The target is a STAS domain-containing protein from Streptomyces.

Target sequence: MTSPTSQDSSPGSLPVITPHGEFDYQTVPLLQTQIDTAVAIHGGVILDATDIAFTDSVFLTMLLATHQRSRLRIVNPSPKLARLLSTYGVDQVLHIYPTVHAARNA

Starting nanobody, numbered sequentially along the chain: QVQLQESGGGLVQAGGSLRLSCAASGFTYSAIIEGWYRQAPGKEREFVAWILSDGSTNYADSVKGRFTISRDNAKNTVYLQMNSLKPEDTAVYYCARADIQYMNFGFYWGQGTQVTVSS

The predicted pose of the binder on its target:
Amino acid sequence: MTSPTSQDSSPGSLPVITPHGEFDYQTVPLLQTQIDTAVAIHGGVILDATDIAFTDSVFLTMLLATHQRSRLRIVNPSPKLARLLSTYGVDQVLHIYPTVHAARNA
Amino acid sequence: QVQLQESGGGLVQAGGSLRLSCAASGFTYSAIIEGWYRQAPGKEREFVAWILSDGSTNYADSVKGRFTISRDNAKNTVYLQMNSLKPEDTAVYYCARADIQYMNFGFYWGQGTQVTVSS
Repeated sequence: MTSPTSQDSSPGSLPVITPHGEFDYQTVPLLQTQIDTAVAIHGGVILDATDIAFTDSVFLTMLLATHQRSRLRIVNPSPKLARLLSTYGVDQVLHIYPTVHAARNA
Repeated sequence: QVQLQESGGGLVQAGGSLRLSCAASGFTYSAIIEGWYRQAPGKEREFVAWILSDGSTNYADSVKGRFTISRDNAKNTVYLQMNSLKPEDTAVYYCARADIQYMNFGFYWGQGTQVTVSS
């Protein structure tokens, strides 16, 4: 699901992707396709992590790959996802926000 | 078969130095991120340092200024230079690599190498 695009002429108007459920080797590729499309069109993506139930190092690696090649902004990761990011030392590199509003205005 | 092989651990006196190596083999694609993590007895594994494909680096606050990560692309090897070692640095050190294998993302670990810093 995506939000309406801002009228701002700057490249700061990023689409929002709101994934739901568990992400493992079966489902990460589907999300990756969605992310790749947004990156190709807009140069980046806001990933609303509110409803992400399960993740592992496969999901983490997808986030890092996306971060390296585009503008990735992550919103509201669960305590479990936040802990995974901290354990791997990438929470200081990834751009994490409490809300979509904050991610858009950063 | 992908493999990460650590070496260079050992016993060293406080204030001393060690250099860890992590040789990667069997990987088809370039690494997204390569790094070092450590686990002391009774503690959770913690981040030490990583290096991205573009050469940028990041360090845990506890090691900044003392440890340096580097990479030799020709040897497909990542190094951790550890200077001014403290007893608190005693841990098993693991290298790790985030990569794409068989069209899937993965995070891979070495077997670990022991570093013991005596006072």

All structures and outcomes here come from computation, and none was measured in an experiment.

## Candidate 1: N58H

Q: The binder's Asn58, in CDR2, grazes Gly89 in a target loop. Would the N58H variant be preferred over the starting design, our first template?

A: No, the template is predicted to bind far better. With histidine, the binder cannot be placed reliably on the target, so there are no contacts to explain the loss.

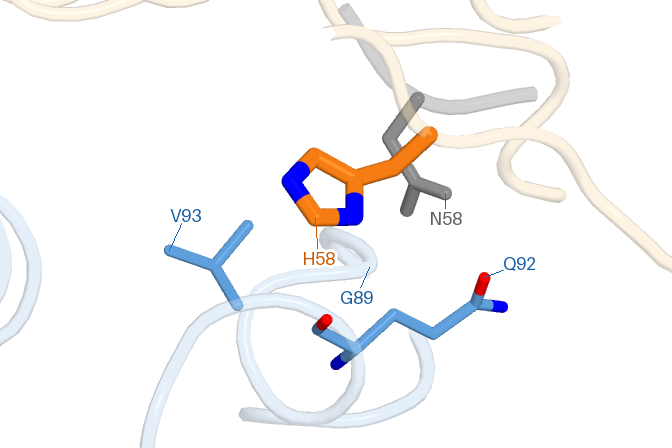
N58H beside target Gly89, Gln92 and Val93, with the old side chain gray, the new one orange and target residues blue. Only one of the repeated predictions is pictured each time, with dashes for its possible hydrogen bonds; the text follows the consensus of the predictions, so the two can differ.

## Candidate 2: F107Y

Q: Phe107 in CDR3 rests against the target's helical residues Ser57, Leu60 and Tyr88. Is F107Y, which adds a hydroxyl, neutral for binding?

A: Yes, it is predicted to be about neutral, and the template keeps phenylalanine. Tyrosine makes no consistent contact with the target, which leaves the tie unexplained.

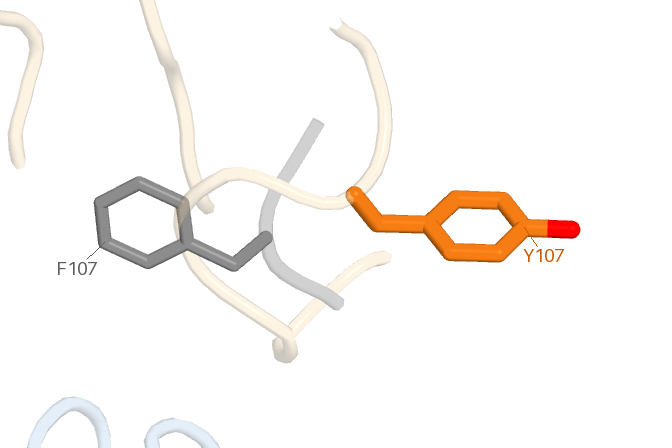
F107Y, with the old binder laid onto the new pose and no target residue near enough to draw.

## Candidate 3: D99L

Q: Asp99 in CDR3 lightly touches target Thr61. Would D99L, trading a charge for a hydrophobic side chain, mature affinity?

A: No, it erodes predicted affinity. No dependable binding arrangement emerges. Since the aspartate hardly meets the target, its role may be to support the shape of CDR3.

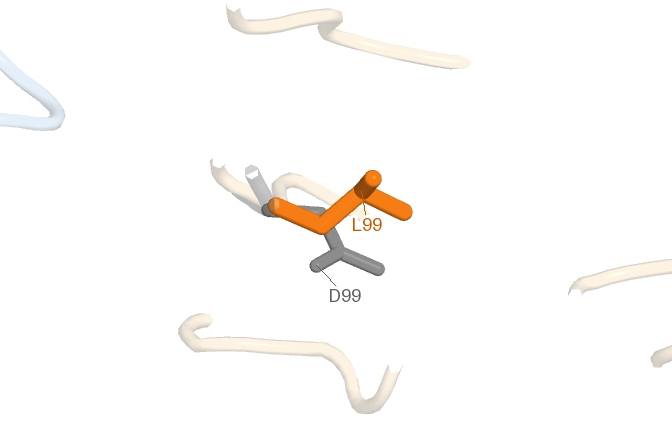
D99L, with no target residue close enough to be shown.

## Candidate 4: A98Q

Q: Ala98 in CDR3 just reaches Thr61 and Leu64 on a target helix. Gain, loss or no change from A98Q?

A: A large predicted loss. The modelled complex becomes uncertain, perhaps because the longer, polar glutamine lacks room beside the helix.

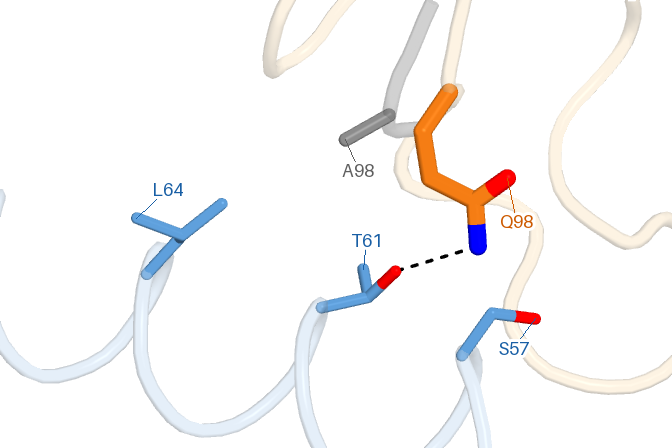
A98Q with target Ser57, Thr61 and Leu64.

## Candidate 5: S53L

Q: Ser53 in CDR2 hydrogen-bonds to target Gln68. Would the S53L variant engage the target better than the template?

A: Yes, it is predicted to bind better, and it becomes the template. Leucine cannot make that side-chain bond and only brushes Gln68. Binder Trp50 also loses its packing against target Val93, as does binder Phe105 against target Gln32 and Thr61. The serine's bond seems dispensable, but these contacts do not explain the gain.

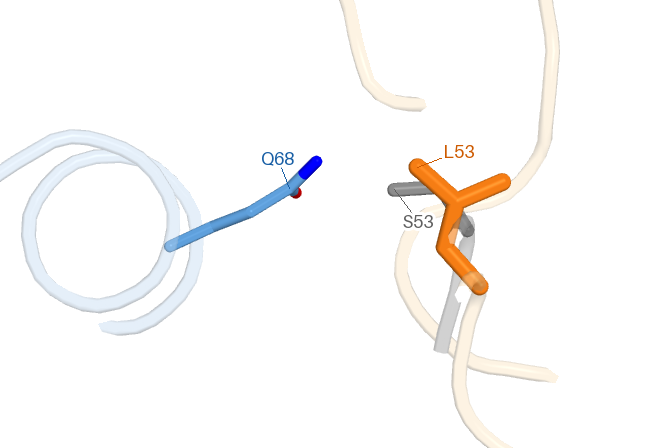
S53L next to target Gln68.

## Candidate 6: W50I

Q: Trp50 in CDR2 lies against target Gly89 and hydrogen-bonds to its backbone. Is W50I a neutral change?

A: No, it is computed to be beneficial, and it joins S53L in the template. Isoleucine nestles against target Val90. Binder Asn58 takes over the bond to the Gly89 backbone, giving up one to target Gln92. Binder Ile32 and Ile33 gain packing against target Thr61 and Leu64 respectively, while binder Phe107 loses Leu64. A smaller hydrophobic residue probably lets its neighbours settle more comfortably onto the target.

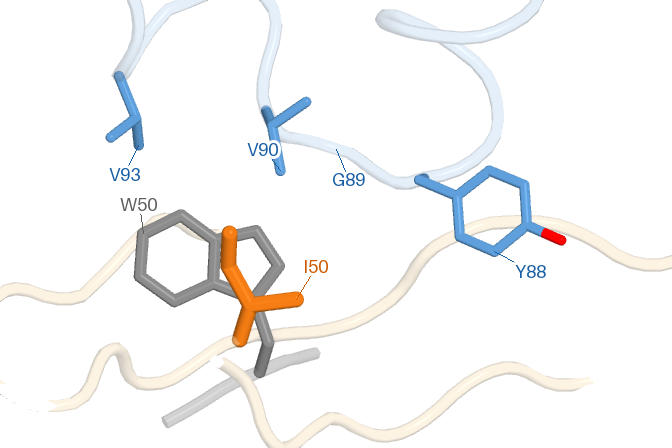
W50I among target Tyr88, Gly89, Val90 and Val93.

## Candidate 7: I32Y

Q: Ile32 in CDR1 sits against Thr61, Leu64 and Ala65 of the target helix. Would I32Y count as an affinity-maturing swap?

A: No, modelled affinity falls. Tyrosine keeps Thr61 and Ala65 but exchanges Leu64 for target Gln68, where it also forms a backbone hydrogen bond. Binder Phe105 picks up target Met62 and Ala65, and binder Gly106 makes a backbone bond to Thr61. Added contacts need not mean a better fit, and an aliphatic side chain may suit this patch better than a ring.

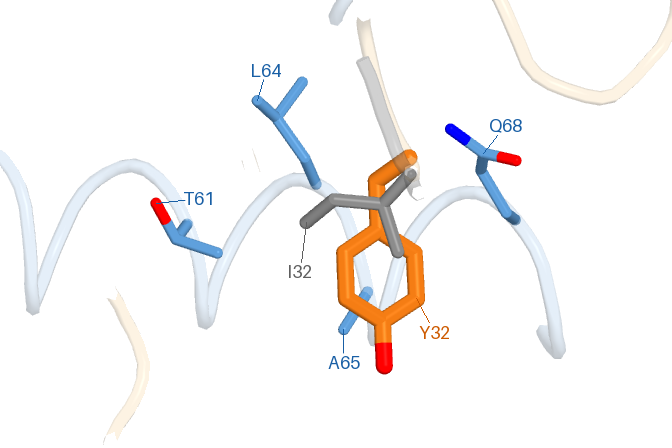
I32Y with target Thr61, Leu64, Ala65 and Gln68.

## Candidate 8: G106S

Q: Gly106 in CDR3 skims target Ser57, Val58 and Thr61. Does G106S bring a gain, a loss or no change?

A: A steep loss in predicted binding. Serine retains only a faint contact with Thr61. The loop may need glycine's backbone freedom, or its lack of a side chain, to pass close to the helix.

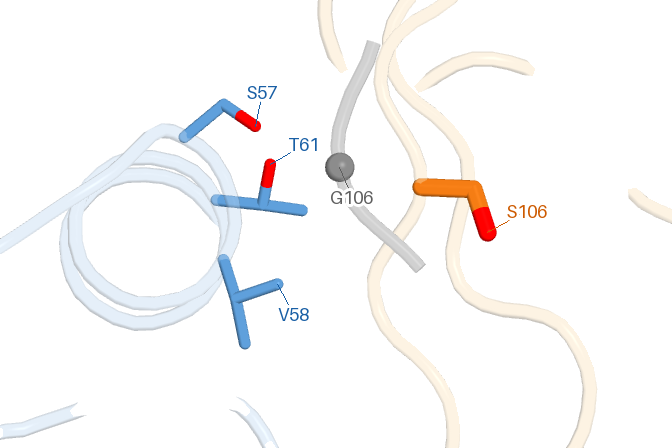
G106S near target Ser57, Val58 and Thr61.

## Candidate 9: I33W

Q: Ile33 in CDR1 makes a hydrophobic contact with target Leu64. Would the I33W variant be favored over the template?

A: No, the template is expected to bind better. Tryptophan keeps Leu64 and reaches target Tyr88. Binder Leu53 gains a backbone bond to target Gln68, and binder Ala98 and Phe105 meet target Thr61 and Met62 respectively. However, binder Phe107 comes away from target Leu60, suggesting that the bulky ring disturbs useful packing nearby.

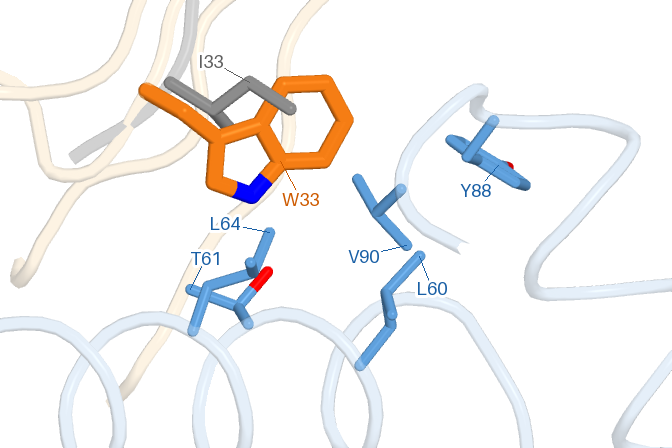
I33W with target Leu60, Thr61, Leu64, Tyr88 and Val90.

## Candidate 10: A98N

Q: In this template, binder Ala98 has only a glancing contact with target Thr61. Is A98N neutral as far as binding goes?

A: No, it is predicted to be detrimental. Asparagine presses against Thr61 and hydrogen-bonds to it, but binder Ile32 loses Thr61 and binder Ile50 loses target Val90. As with glutamine, the extra bulk probably shifts how the binder sits.

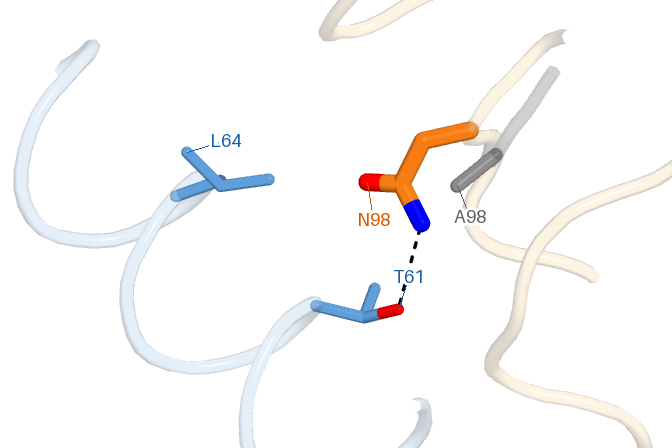
A98N beside target Thr61 and Leu64.

## Candidate 11: N104S

Q: Asn104 in CDR3 is just within reach of target Tyr25 and Val58. Would N104S mature affinity?

A: No, predicted affinity stays about flat, and the swap is not kept. Serine merely grazes Val58. Exchanging small polar residues likely matters little where contact is so slight.

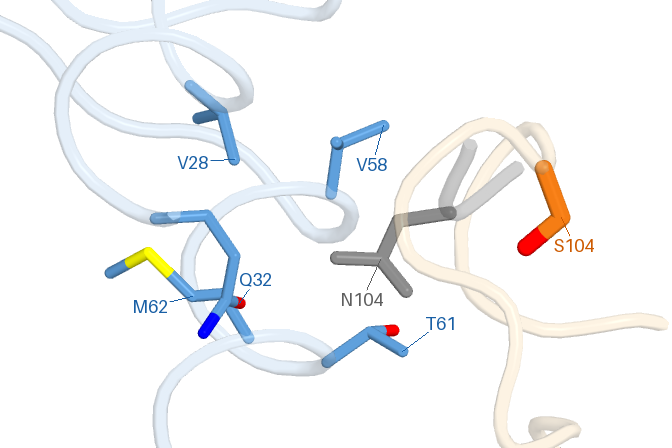
N104S with target Val28, Gln32, Val58, Thr61 and Met62.

## Candidate 12: A98F

Q: A98F puts an aromatic ring where binder Ala98 brushes target Thr61. Gain, loss or no change?

A: A large computed loss. Phenylalanine lies against target Thr61 and Leu64, while binder Ile32 loses Thr61 and binder Phe107 loses target Leu60. Both polar and hydrophobic replacements fare poorly, which points to size as the problem.

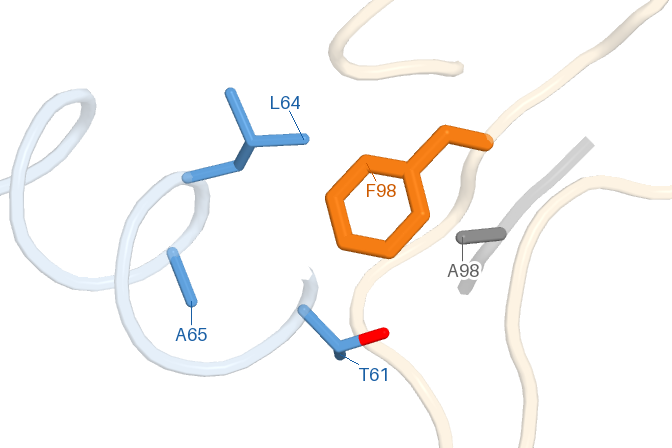
A98F against target Thr61, Leu64 and Ala65.

## Candidate 13: F105Q

Q: Phe105 in CDR3 now makes only slight contact with target Val58. Would the F105Q variant be preferred for engaging the target?

A: Yes, its modelled binding is better, and F105Q enters the template. Glutamine touches Val58 just as lightly, while packing against target Thr61 passes from binder Ile32 to binder Ala98. A polar residue may suit a position where the ring buries little against the target, though the contacts offer no clear explanation.

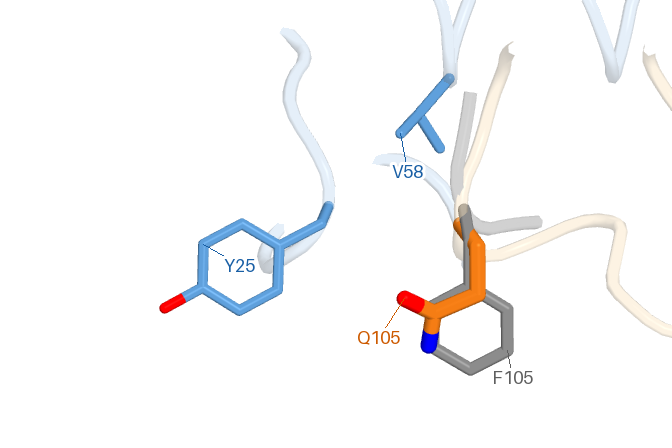
F105Q near target Tyr25 and Val58.

## Candidate 14: G106E

Q: Binder Gly106 still skims target Ser57, Val58 and Thr61. Is G106E, which adds a long acidic side chain, neutral for binding?

A: No, it harms predicted binding. Glutamate only grazes Ser57. Binder Ile32 loses its backbone bond to target Gln68, and binder Met103 parts from Thr61. As with serine, a side chain here seems to disturb the loop's approach to the helix.

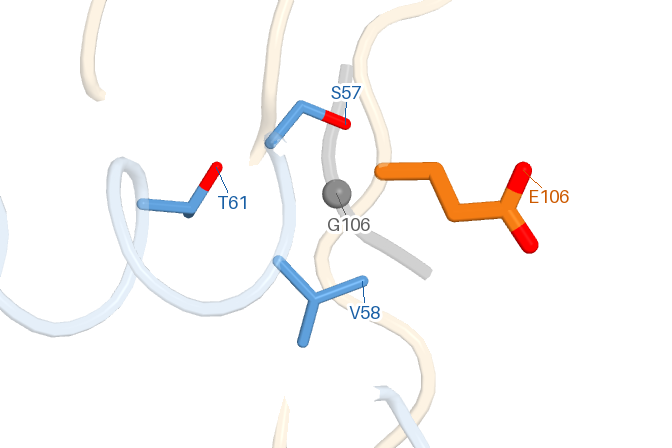
G106E with target Ser57, Val58 and Thr61.

## Candidate 15: M103G

Q: Met103 in CDR3 lies across target Gln32, Thr61 and Ala65. Would M103G be considered affinity-maturing?

A: No, it is expected to erode affinity. Glycine manages only faint contacts with target Val58 and Thr61. Removing the long hydrophobic side chain probably costs useful packing and may also loosen the loop.

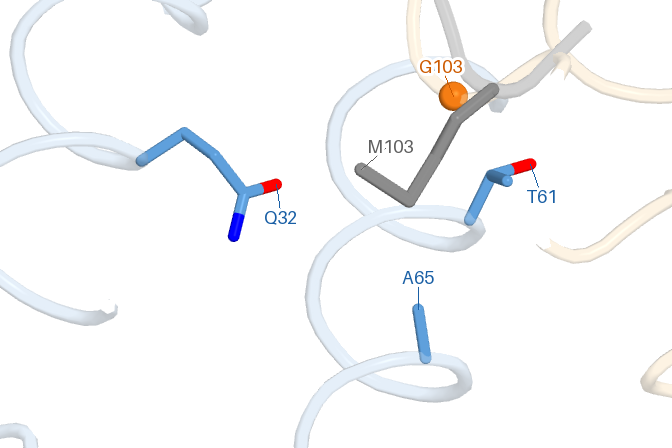
M103G beside target Gln32, Thr61 and Ala65.

## Candidate 16: I32H

Q: Binder Ile32 now rests on target Leu64 and Ala65, with a backbone hydrogen bond to target Gln68. Is I32H a gain, a loss or no change?

A: A predicted loss. Histidine finds no lasting contact. Binder Ile100 gains target Ala65 and Gln68, and binder Met103 gains target Arg69, but binder Ala98 and Phe107 lose their packing against target Thr61 and Ser57 respectively. Like tyrosine, this polar ring seems a poor match for a largely aliphatic patch.

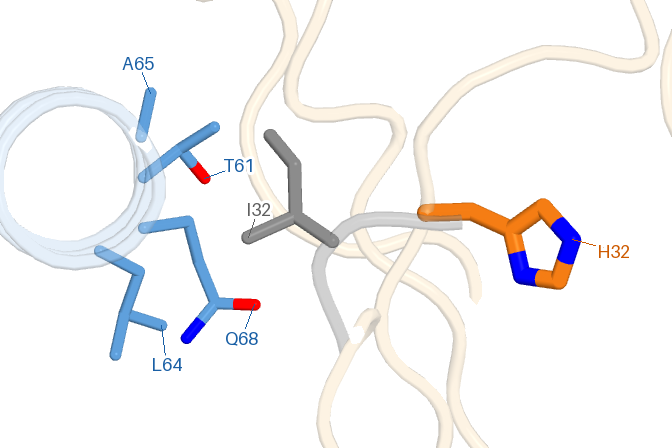
I32H with target Thr61, Leu64, Ala65 and Gln68.

## Candidate 17: G106H

Q: G106H places a ring where binder Gly106 lightly meets target Ser57, Val58 and Thr61. Would this variant be preferred over the template?

A: No, the template has the better predicted binding. Histidine leans on Val58, but binder Ile32 loses its backbone bond to target Gln68 and binder Ala98 loses Thr61. Small, acidic and aromatic replacements all fall short, with the smallest faring worst, so glycine's flexibility may matter more than space alone.

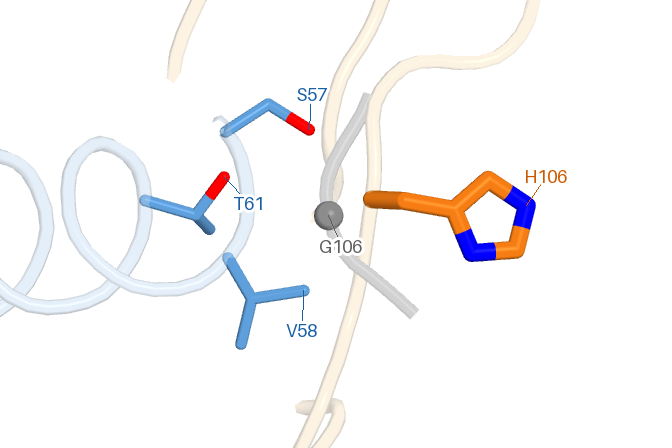
G106H near target Ser57, Val58 and Thr61.

## Candidate 18: I32L

Q: Binder Ile32 contacts target Leu64 and Ala65 and makes a backbone bond to target Gln68. Is I32L, which moves the side chain's branch point, a neutral change?

A: Yes, computed binding is about the same, and isoleucine stays. Leucine sits against Ala65 and Gln68 without the backbone bond. Beside the results for tyrosine and histidine, this suggests that aliphatic character matters more than any particular contact.

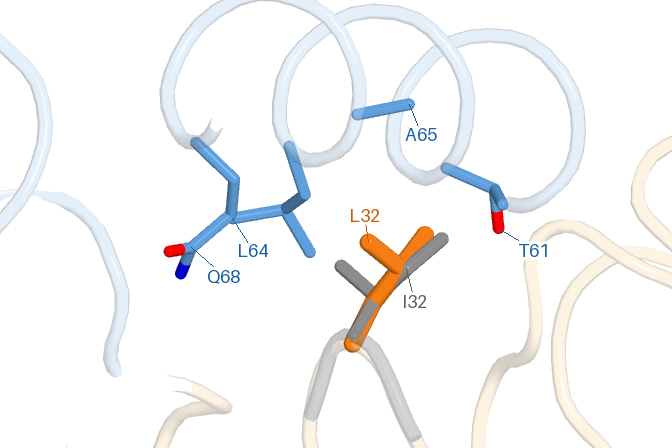
I32L alongside target Thr61, Leu64, Ala65 and Gln68.

## The resulting design

The best design carries W50I, S53L and F105Q. It is predicted to bind far better than the start, with a confidently modelled interface.

Final sequence: QVQLQESGGGLVQAGGSLRLSCAASGFTYSAIIEGWYRQAPGKEREFVAIILLDGSTNYADSVKGRFTISRDNAKNTVYLQMNSLKPEDTAVYYCARADIQYMNQGFYWGQGTQVTVSS

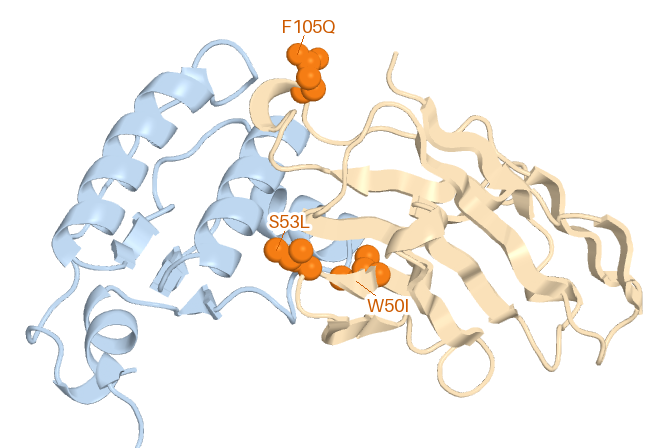
The whole final complex, with the target pale blue, the binder pale orange and the side chains that differ from the start as orange spheres.

## What this target wants from a binder

The predictions favor a mostly hydrophobic binding face that includes the nanobody's framework. Binder Tyr37, Phe47, Phe107 and Trp109 form an aromatic cluster around target Tyr88, and Tyr37 hydrogen-bonds to its backbone. Phe107 also reaches target Ser57 and Leu60, and tolerates tyrosine. Binder Glu44 forms a salt bridge with target Arg83, though it and the framework aromatics are untested by swaps.

At the target loop, the favored binder has isoleucine rather than tryptophan at 50, Leu52 against target Val93, and Asn58 bonded to the backbone of target Gly89. Along the target helix from Thr61 to Gln68, it offers nonpolar side chains without rings: isoleucine or leucine at 32, Ile33, a small Ala98 and a long Met103. At lightly contacting binder positions, leucine is preferred to serine at 53 and glutamine to phenylalanine at 105, while 104 accepts asparagine or serine.

In the binder, the predictions argue against enlarging Ala98, giving Gly106 a side chain, putting rings at 32 or 33, stripping Met103 to glycine, and making N58H or D99L. A new contact often fails to help when neighbouring residues lose theirs.